The starting design is an antibody Fv directed at a U2A'/phosphoprotein 32 family A C-terminal domain-containing protein from Cucujiformia; the target sequence may be just one domain of it. All structures and binding effects here are computed, not measured.

Target: MFFFCFSINKINSLADFQYCKRLEELYIRQNDIRDLNEVVYLQNLSNLKNLWLGENPCSNTEGYRRAVLKALPQLQKLDNIAVTQEELRDAQRNGR

Starting design: VH: QVQLQESGPGLVAPSQSLSITCTVSGFSDDGSFYNWVRQPPGKGLEWLGMIFYSGITAYNSALKSRLSISKDNSKSQVFLKMNSLHTDDTARYYCAREEDETFGYWGQGTTLTVSS VL: DIVLTQSPASLSASVGETVTITCRASGNGEDATAWYQQKQGKSPQLLVYYNNNLADGVPSRFSGSGSGTQYSLKINSLQPDDFGSYYCQHHYSLPYTFGGGTKLEIK

Modelled complex:
């Protein structure tokens, strides 16, 4: 399974996606993911390039983008915005 | 080994509902996804939908309004329900276990005939 | 949705011949094409996954190939046991879709 689109649903957990080892893209915009720590379920998905997690309660968290990129440095795009090397280095330096 | 067995009503009248049970046996682990596929007599395979371990579902868009997939992990069972049956729904119905994005384990299938 | 157009719909060939079945995708298939064999009255069985990898126990006379929108299954040195139907499947993204099938009959 390389690509999932579940945008505009009531999904409240990312746990299932940890088993999709070849997943490259996950679009889950406008769902009910409340805890930003849910992204840790995705950290071993080494092929995951694109994540759209915006418009979830967890995306209103201060420092949201930095926290996601710290947990998921393999991403090339987050919320349809390309990830830069500068952002990745900044996310690693703050530890959070 | 993992084995799948479908059981269903066999013959159902038009406009009624179908319920098919897929019973899974053997060692079960987290991360197994189950798919439903049907095959009308003499015709090809049609994907109906899938269910994730947690119960998240996805469906064939043409059939979505009539389909419901659910499961009971405590009984190792996956369920397919289809409402408002037509004679075109006459087919053999399979459950299949997905591992690594392919369907390596299939049940033998159960035949549904929709007829007055 | 990726629509798969499979050809030919049916094929007759002699034992020992080489046959090729094709599967055309309506968009880029992303090399996520699988092939299934279905013998008369039986459930489908996986032959090839990720375009060109043989499933366990499948004879090496089967091979898959292709990229982009064009994919193929080749059967070298056709055997009597190869009689049946063959289906391609797209599984890069949902919905999963199947080709219309190819019925292979041995002369």
């Amino acid at each position: 399974m390389f690509f999932f689109c579940f945008s505009i649903n009531k999904i409240n957990s990312l746990a299932d996606f940890q088993y999709c080892k070849r997943l490259e893209e996950l679009y889950i915009r406008q769902n009910d993911i409340r805890d930003l720590n849910e992204v840790v379920y995705l950290q071993n998905l080494s092929n995951l390039k694109n994540l759209w997690l915006g418009e979830n309660p967890c995306s209103n968290t201060e420092g949201y983008r930095r926290a996601v990129l710290k947990a998921l440095p393999q991403l090339q795009k987050l919320d349809n915005i390309a990830v830069t090397q500068e952002e990745l280095r900044d996310a690693q330096r703050n530890g959070r | 080994q993992v084995q799948l067995q479908e059981s269903g009503p066999g013959l159902v009248a038009p406009s009624q509902s179908l319920s098919i049970t897929c019973t899974v046996s053997g060692f079960s682990d987290d991360g197994s996804f189950y798919n439903w596929v049907r095959q009308p007599p003499g015709k090809g395979l049609e994907w109906l939908g899938m269910i994730f371990y947690s119960g998240i579902t996805a469906y064939n868009s043409a059939l979505k309004s009539r389909l419901s997939i659910s499961k009971d992990n405590s009984k190792s069972q996956v369920f397919l329900k289809m409402n408002s049956l037509h004679t075109d729904d006459t087919a053999r119905y399979y459950c299949a276990r997905e591992e690594d994005e392919t369907f390596g384990y299939w049940g033998q299938g159960t035949t549904l005939t929709v007829s007055s | 949705d990726i629509v798969l157009t499979q050809s030919p719909a049916s094929l007759s060939a002699s034992v020992g011949e080489t046959v090729t079945i094709t599967c055309r995708a309506s968009g880029n298939g992303e090399d996520a094409t699988a092939w299934y064999q279905q013998k008369q009255g039986k459930s489908p069985q996986l032959l090839v996954y990720y375009n060109n990898n043989l499933a366990d126990g499948v004879p090496s006379r089967f091979s898959g190939s292709g990229s982009g929108t064009q994919y193929s299954l080749k059967i070298n040195s056709l055997q009597p046991d190869d009689f049946g139907s063959y289906y391609c499947q797209h599984h890069y993204s949902l919905p999963y879709t199947f080709g219309g099938g190819t019925k292979l009959e041995i002369k």

Numbering runs sequentially along each chain. H: and L: mark the heavy and light chains, and unprefixed residues are the target's.

The light chain holds the target's greasy N-terminus, M1 to F4, largely through CDR-L3, where L:Y92 makes backbone hydrogen bonds with F2 and F3. In CDR-H2, H:F52 lies against F4, F6, D16 and F17, and H:S54 hydrogen-bonds to D16 in a short helix. H:E101 and L:Y50 both meet R22. This design is our first reference, and each new one is built on, and compared with, the best so far.

## Design 1

We model H:Y53→R + L:E30→R, and the pair appears to enhance predicted binding. In CDR-H2, position 53 goes from grazing D16 to grazing D16 and Y19. In CDR-L1, the glutamate had no stable partner, while the arginine just reaches E25. Both put positive charge near target acids, which may explain the gain despite such light contacts. This becomes the reference.

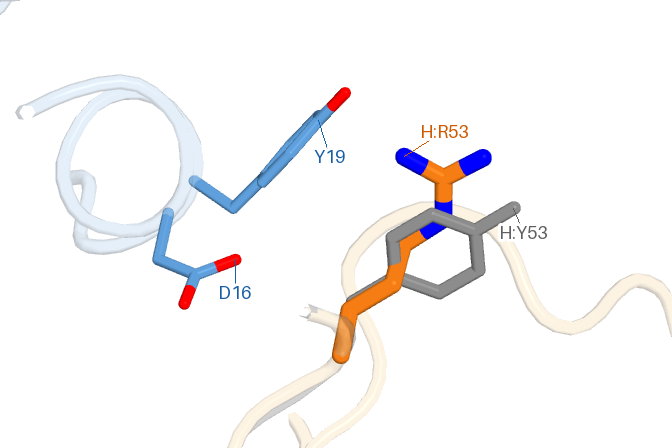
H:Y53→R near D16 and Y19, with the old side chain gray, the new one orange and target residues blue. The close-ups each come from a single predicted structure, whose polar contacts are dashed; the discussion ignores those that don't recur across predictions.

## Design 2

The L:Y49→V + L:Y92→F variant is predicted to bind more weakly than the reference. The framework valine gives up a glancing contact with R22. L:F92 still covers F2 and F3, but without a hydroxyl it loses the hydrogen bonds to E24 and E25, and the backbone bond to F2 also goes. L:Y50 gains a bond to R22, apparently too little compensation. Neither mutation is kept.

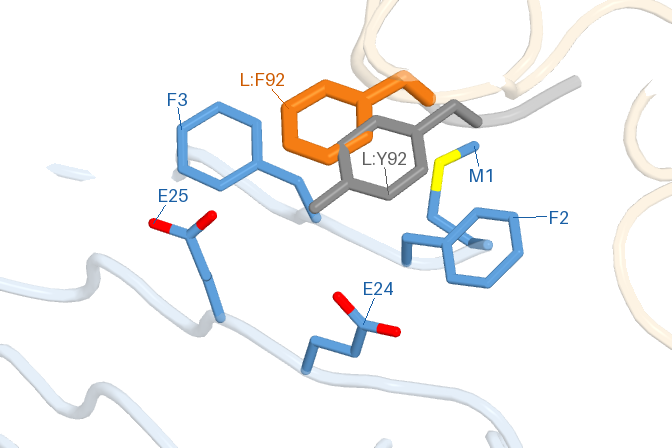
L:Y92→F with M1, F2, F3, E24 and E25.

## Design 3

For L:L94→P, the predicted call is worse. The leucine spans M1 and F4, whereas proline reaches only F4. Nearby, L:Y96 loses M1 and L:Y92 its hydrogen bond to E24. A shorter, more rigid residue probably fits CDR-L3 less well around the N-terminus, so leucine stays.

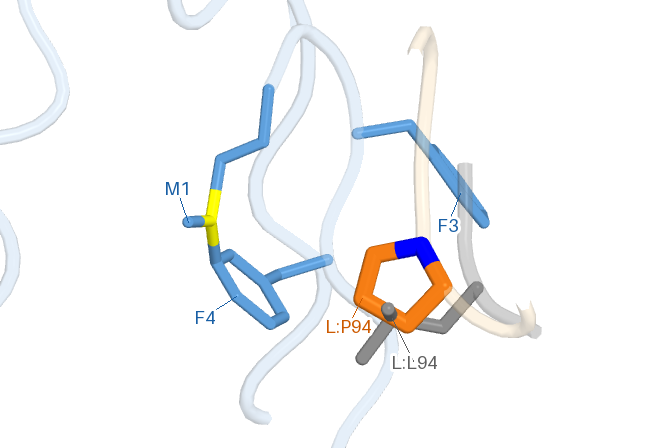
L:L94→P with M1, F3 and F4.

## Design 4

With H:F33→N + L:A32→Y, the modeled complex weakens sharply, and no reliable pose emerges. In the reference, H:F33 of CDR-H1 rests on C20 and L:A32 on F2. Asparagine removes a hydrophobic surface and tyrosine may crowd F2, but we cannot separate the effects. Both are dropped.

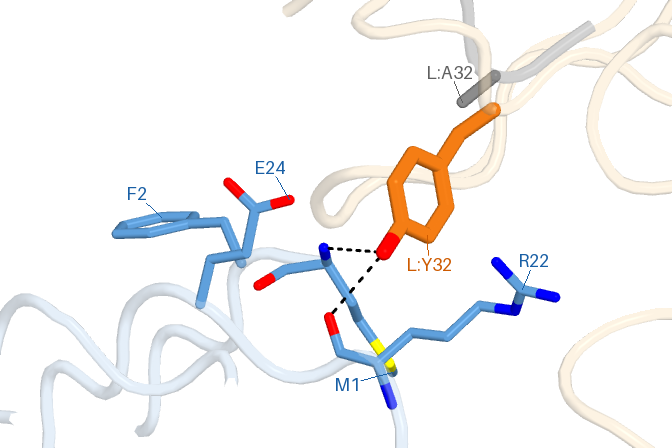
L:A32→Y with M1, F2, R22 and E24.

## Design 5

Here we model L:Y92→K + L:L94→S, which appears to impair predicted binding severely. The Fv cannot be placed with confidence, so there are no new contacts to read. The original residues together cover M1 through F4, and polar replacements plausibly leave that stretch without a hydrophobic partner. The reference stands.

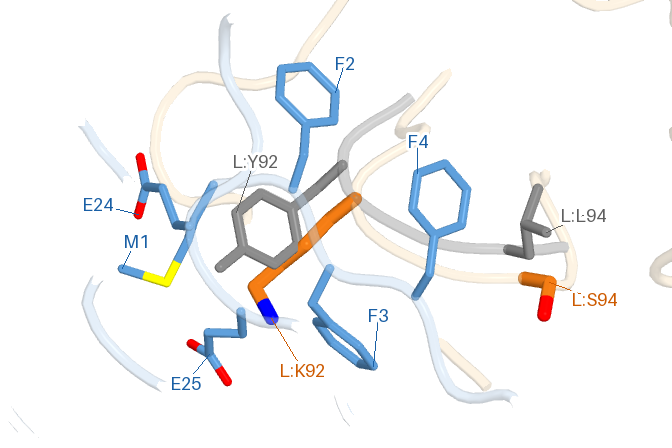
L:Y92→K + L:L94→S with M1 to F4, E24 and E25.

## Design 6

The L:Y92→F + L:S93→R variant is expected to bind more strongly than the reference. L:F92 keeps its ring contact and backbone bond with F2 but lets go of F3, E24 and E25. L:R93 lies against F3 as serine did, with a longer aliphatic stem to offer. Elsewhere, L:R30 gains F2, H:I56 gains F17 and L:Y50 bonds to the M1 backbone, while H:E101 loses its salt bridge to R22.

Since L:F92 also appeared in the less favorable design 2, the arginine is the likelier contributor, though it is not tested alone. Both mutations carry forward.

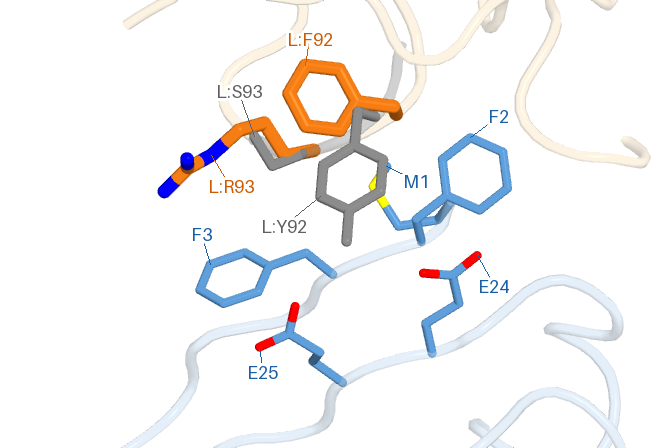
L:Y92→F + L:S93→R with M1, F2, F3, E24 and E25.

## Design 7

For H:F52→L + L:R93→F, the computed call is far worse, with no dependable binding mode. Branched leucine may not fill the space among F4, F6, D16 and F17 as the ring does, and a rigid phenyl group may sit badly against F3. Either could be responsible, and neither is retained.

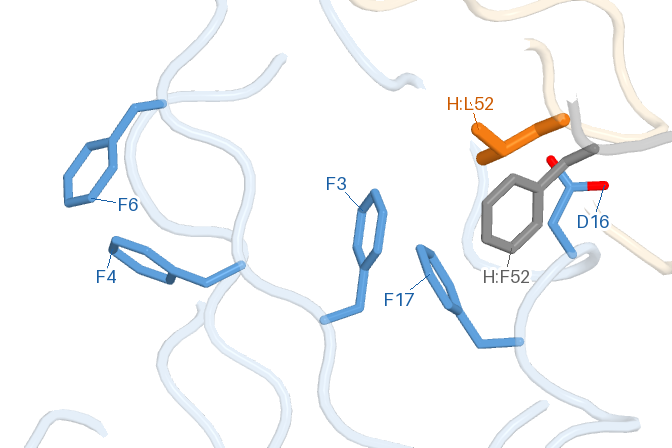
H:F52→L with F3, F4, F6, D16 and F17.

## Design 8

Owing to H:E101→M + L:H91→I, the predicted complex weakens greatly, and the pose shifts. The CDR-H3 glutamate had hydrogen-bonded to the M1 backbone; methionine instead lies among F2, F3, F4 and L23. Position 91 loses its faint contact with M1. H:F33 slides from C20 to F4 and D16, and H:F52 trades F4 for I11. I suspect the polar anchor helps set the register, which extra grease cannot do. The reference is unchanged.

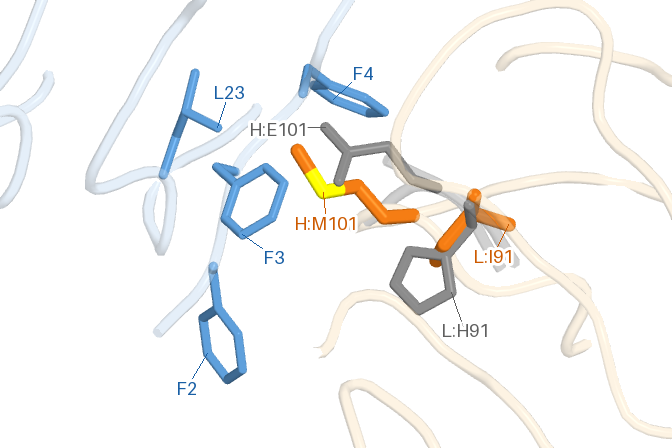
H:E101→M + L:H91→I with F2, F3, F4 and L23, the old binder laid onto the new pose.

## Design 9

The model now carries H:F33→W + L:R93→F + L:L94→V, and computed binding appears badly impaired, leaving the pose uncertain. The mutations enlarge the ring against C20, stiffen the side chain against F3 and shorten the one spanning M1 and F4. L:F93 is shared with design 7, which makes it a suspect without proving the case. All are discarded.

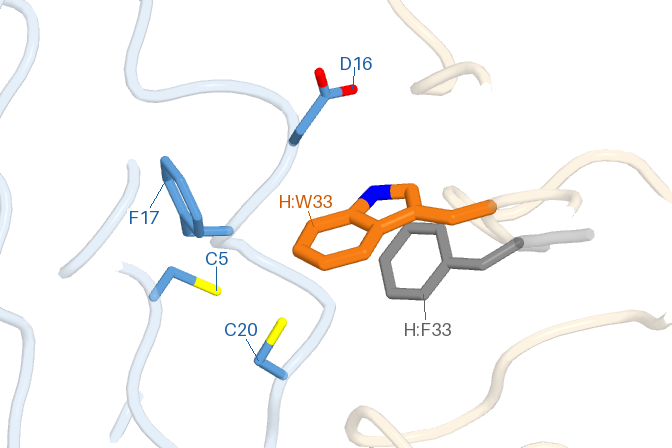
H:F33→W with C5, D16, F17 and C20.

## Design 10

The H:S54→R + L:H91→D variant is predicted to bind more tightly than the reference. Arginine gives up serine's side-chain hydrogen bond to D16 but keeps the backbone one, and now lies along A15 and D16. L:D91 only brushes M1, as histidine did, along with F2, and H:E101 regains contact with R22. Broader coverage of the helix is a plausible cause, though the pair is not separated. This is the new reference.

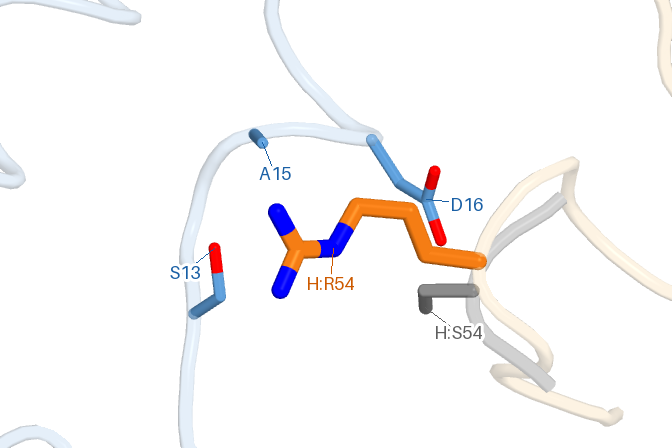
H:S54→R with S13, A15 and D16.

## Design 11

For H:R54→H alone, the predicted call is better. Histidine preserves the contacts with A15 and D16, including the backbone bond, and adds both packing and a hydrogen bond with Y19. H:F33 and H:R53 also settle against Y19, and H:R53 gains a backbone bond to D16. A compact polar ring seems to suit this helix better than a long cation. We keep it.

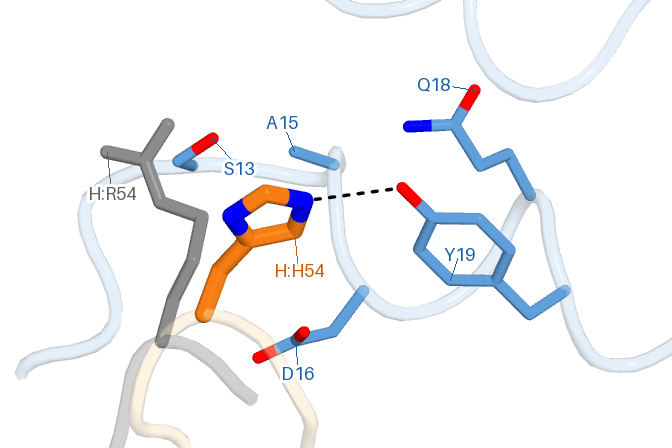
H:R54→H with S13, A15, D16, Q18 and Y19.

## Design 12

With H:E101→I, the computed complex weakens. Glutamate touches M1 and hydrogen-bonds to its backbone, while isoleucine makes no lasting target contact. New contacts of L:Y50 with F2 and L:F92 with F3 do not make up for it. This isolates what design 8 suggested: the position seems to need a polar partner for M1. Glutamate stays.

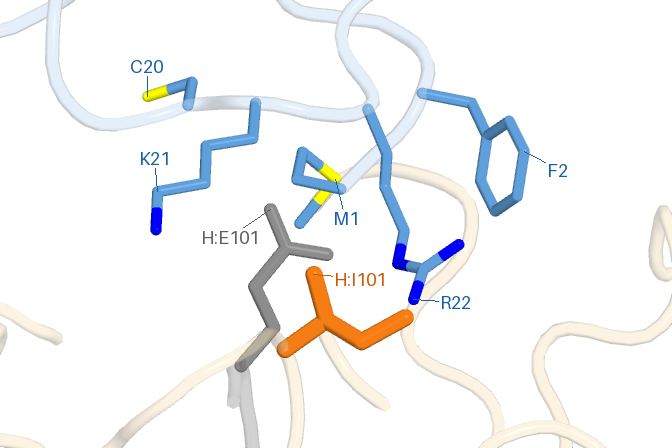
H:E101→I with M1, F2, C20, K21 and R22.

## Design 13

We model L:Y50→W + L:D91→Y, and predicted binding appears essentially unaffected. In CDR-L2, tryptophan keeps contact with R22 and adds F2, but loses tyrosine's hydrogen bond to R22. L:Y91 is as marginal to M1 as the aspartate was. H:D100 gains a salt bridge to R22 while L:A32 loses F2, so the changes may simply cancel. The reference stays.

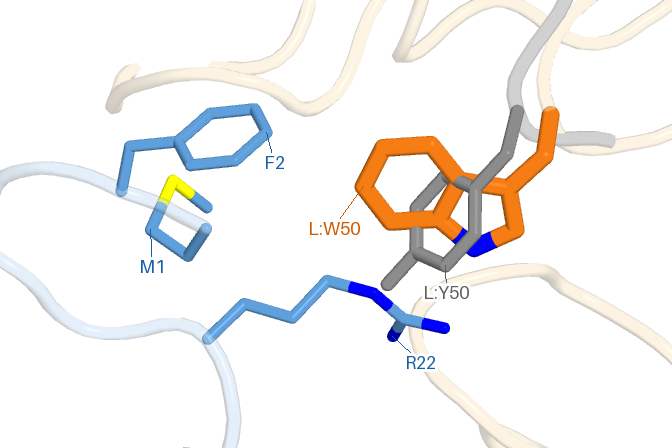
L:Y50→W with M1, F2 and R22.

## Design 14

The H:F52→M + L:Y50→H + L:F92→Y variant is predicted to bind more strongly than the reference. Flexible methionine holds F4, F6 and D16, though not F17. Histidine both touches and hydrogen-bonds to R22, as tyrosine did. The restored L:Y92 engages F3 as well as F2, through side chain and backbone, and L:D31 gains a backbone bond to R22. Those additions could explain the improvement, but no single mutation can claim it. All three are adopted.

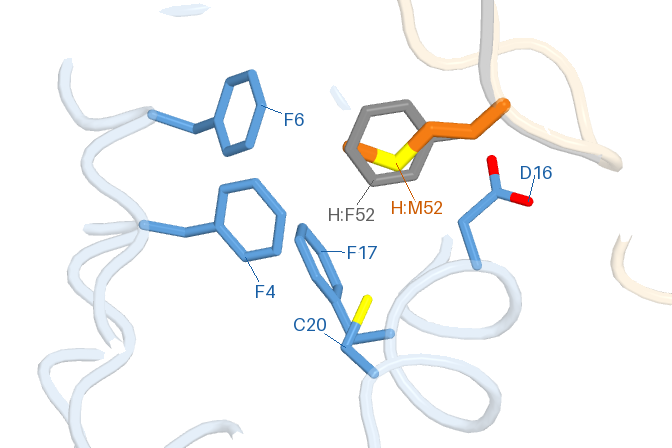
H:F52→M with F4, F6, D16, F17 and C20.

## Design 15

For H:G55→D + L:Y96→R, the modeled call is no real difference. Position 55 bonds to D16 through its backbone, which aspartate can also do, and arginine lies against M1 as tyrosine did. Preserved contacts probably explain why the new charges are tolerated. Neither is carried forward.

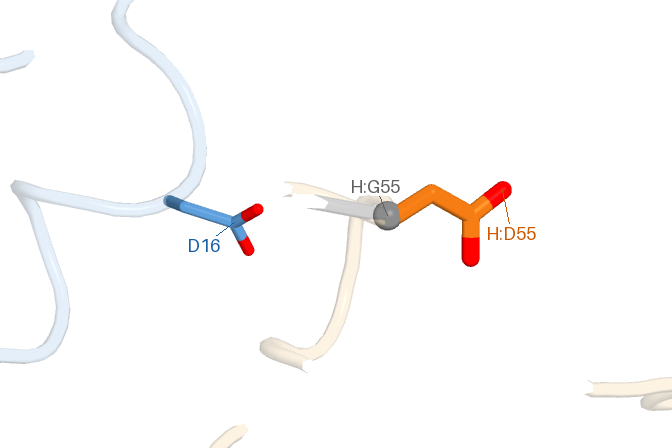
H:G55→D with D16.

## Design 16

Owing to H:H54→T + L:R93→S, the complex is expected to weaken. Threonine touches and hydrogen-bonds to D16 but reaches neither A15 nor Y19. H:G55 and H:I56 lose their backbone bonds to D16 and H:A58 loses F6, although H:F33 gains D16. L:S93 still meets F3. The contacts point toward a loosened CDR-H2, but the serine may contribute too. We keep the reference.

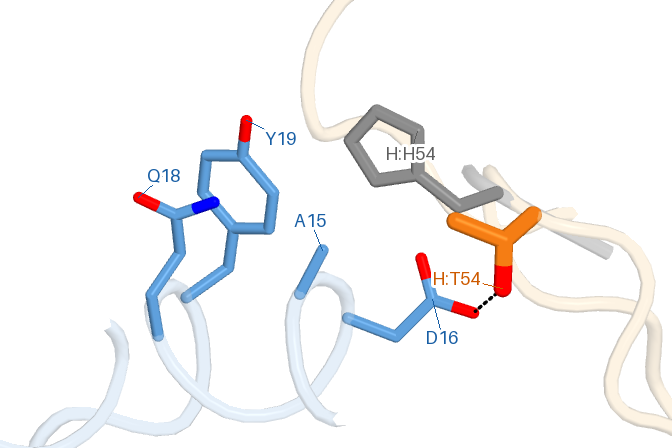
H:H54→T with A15, D16, Q18 and Y19.

## Design 17

We model L:D31→E + L:Y92→W, which appears to leave computed binding about where it was. Tryptophan reproduces tyrosine's packing and backbone bonds with F2 and F3. L:E31 loses the backbone bond to R22 and L:A32 loses F2, with little net effect. Position 92 seems to accept a larger ring, but neither mutation is adopted.

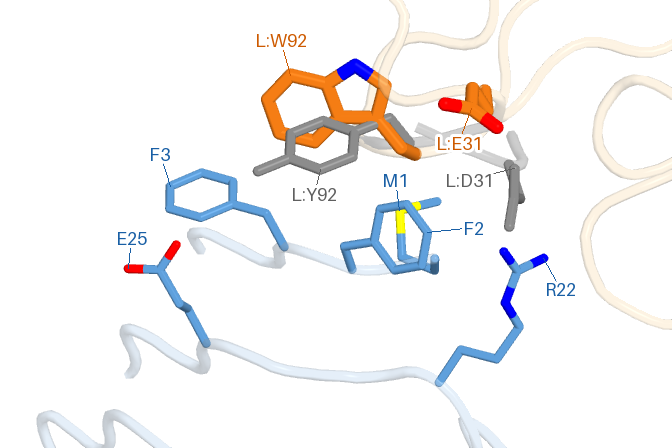
L:Y92→W + L:D31→E with M1, F2, F3, R22 and E25.

## The overall best

Design 14 is the best, with a confidently modeled interface and far better predicted binding than the start. It carries H:F52→M + H:Y53→R + H:S54→H + L:E30→R + L:Y50→H + L:H91→D + L:S93→R.

Final design: VH: QVQLQESGPGLVAPSQSLSITCTVSGFSDDGSFYNWVRQPPGKGLEWLGMIMRHGITAYNSALKSRLSISKDNSKSQVFLKMNSLHTDDTARYYCAREEDETFGYWGQGTTLTVSS VL: DIVLTQSPASLSASVGETVTITCRASGNGRDATAWYQQKQGKSPQLLVYHNNNLADGVPSRFSGSGSGTQYSLKINSLQPDDFGSYYCQHDYRLPYTFGGGTKLEIK

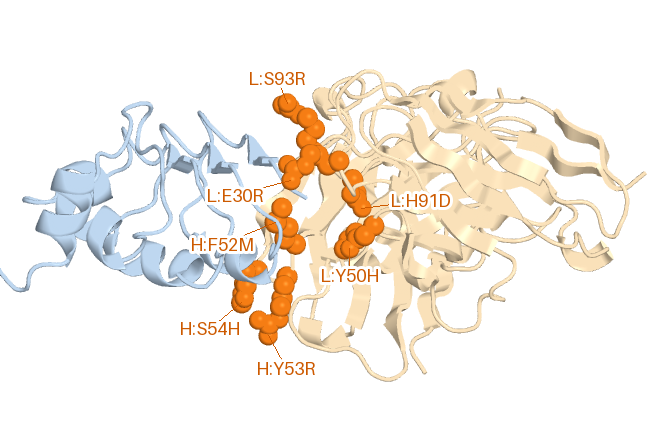
The whole final complex, with the target pale blue, the binder pale orange and side chains that differ from the start as orange spheres.

## What the target wants

At the N-terminus, the predictions favor an aromatic at L:92 against F2 and F3, with backbone bonds to both, and leucine at L:94 across M1 and F4. The best design also has a small L:A32 beside F2, L:R93 against F3 and L:R30 salt-bridged to E24. Glutamate is favored at H:101, bonding to the M1 backbone and pairing with R22, which also takes a hydrogen-bonding ring at L:50.

At the helix, the models favor CDR-H2 backbone bonds to D16, with histidine at H:54 and arginine at H:53 engaging Y19. Methionine or phenylalanine at H:52, together with H:I56, covers the hydrophobic patch around F6, while H:F33 rests on Y19 and C20.

They argue most directly against proline at L:94 and a hydrophobic residue at H:101. Polar replacements at L:92 and L:94, phenylalanine at L:93, leucine at H:52, tyrosine at L:32 and substitutions at H:33 also look risky, though each was seen only alongside other mutations.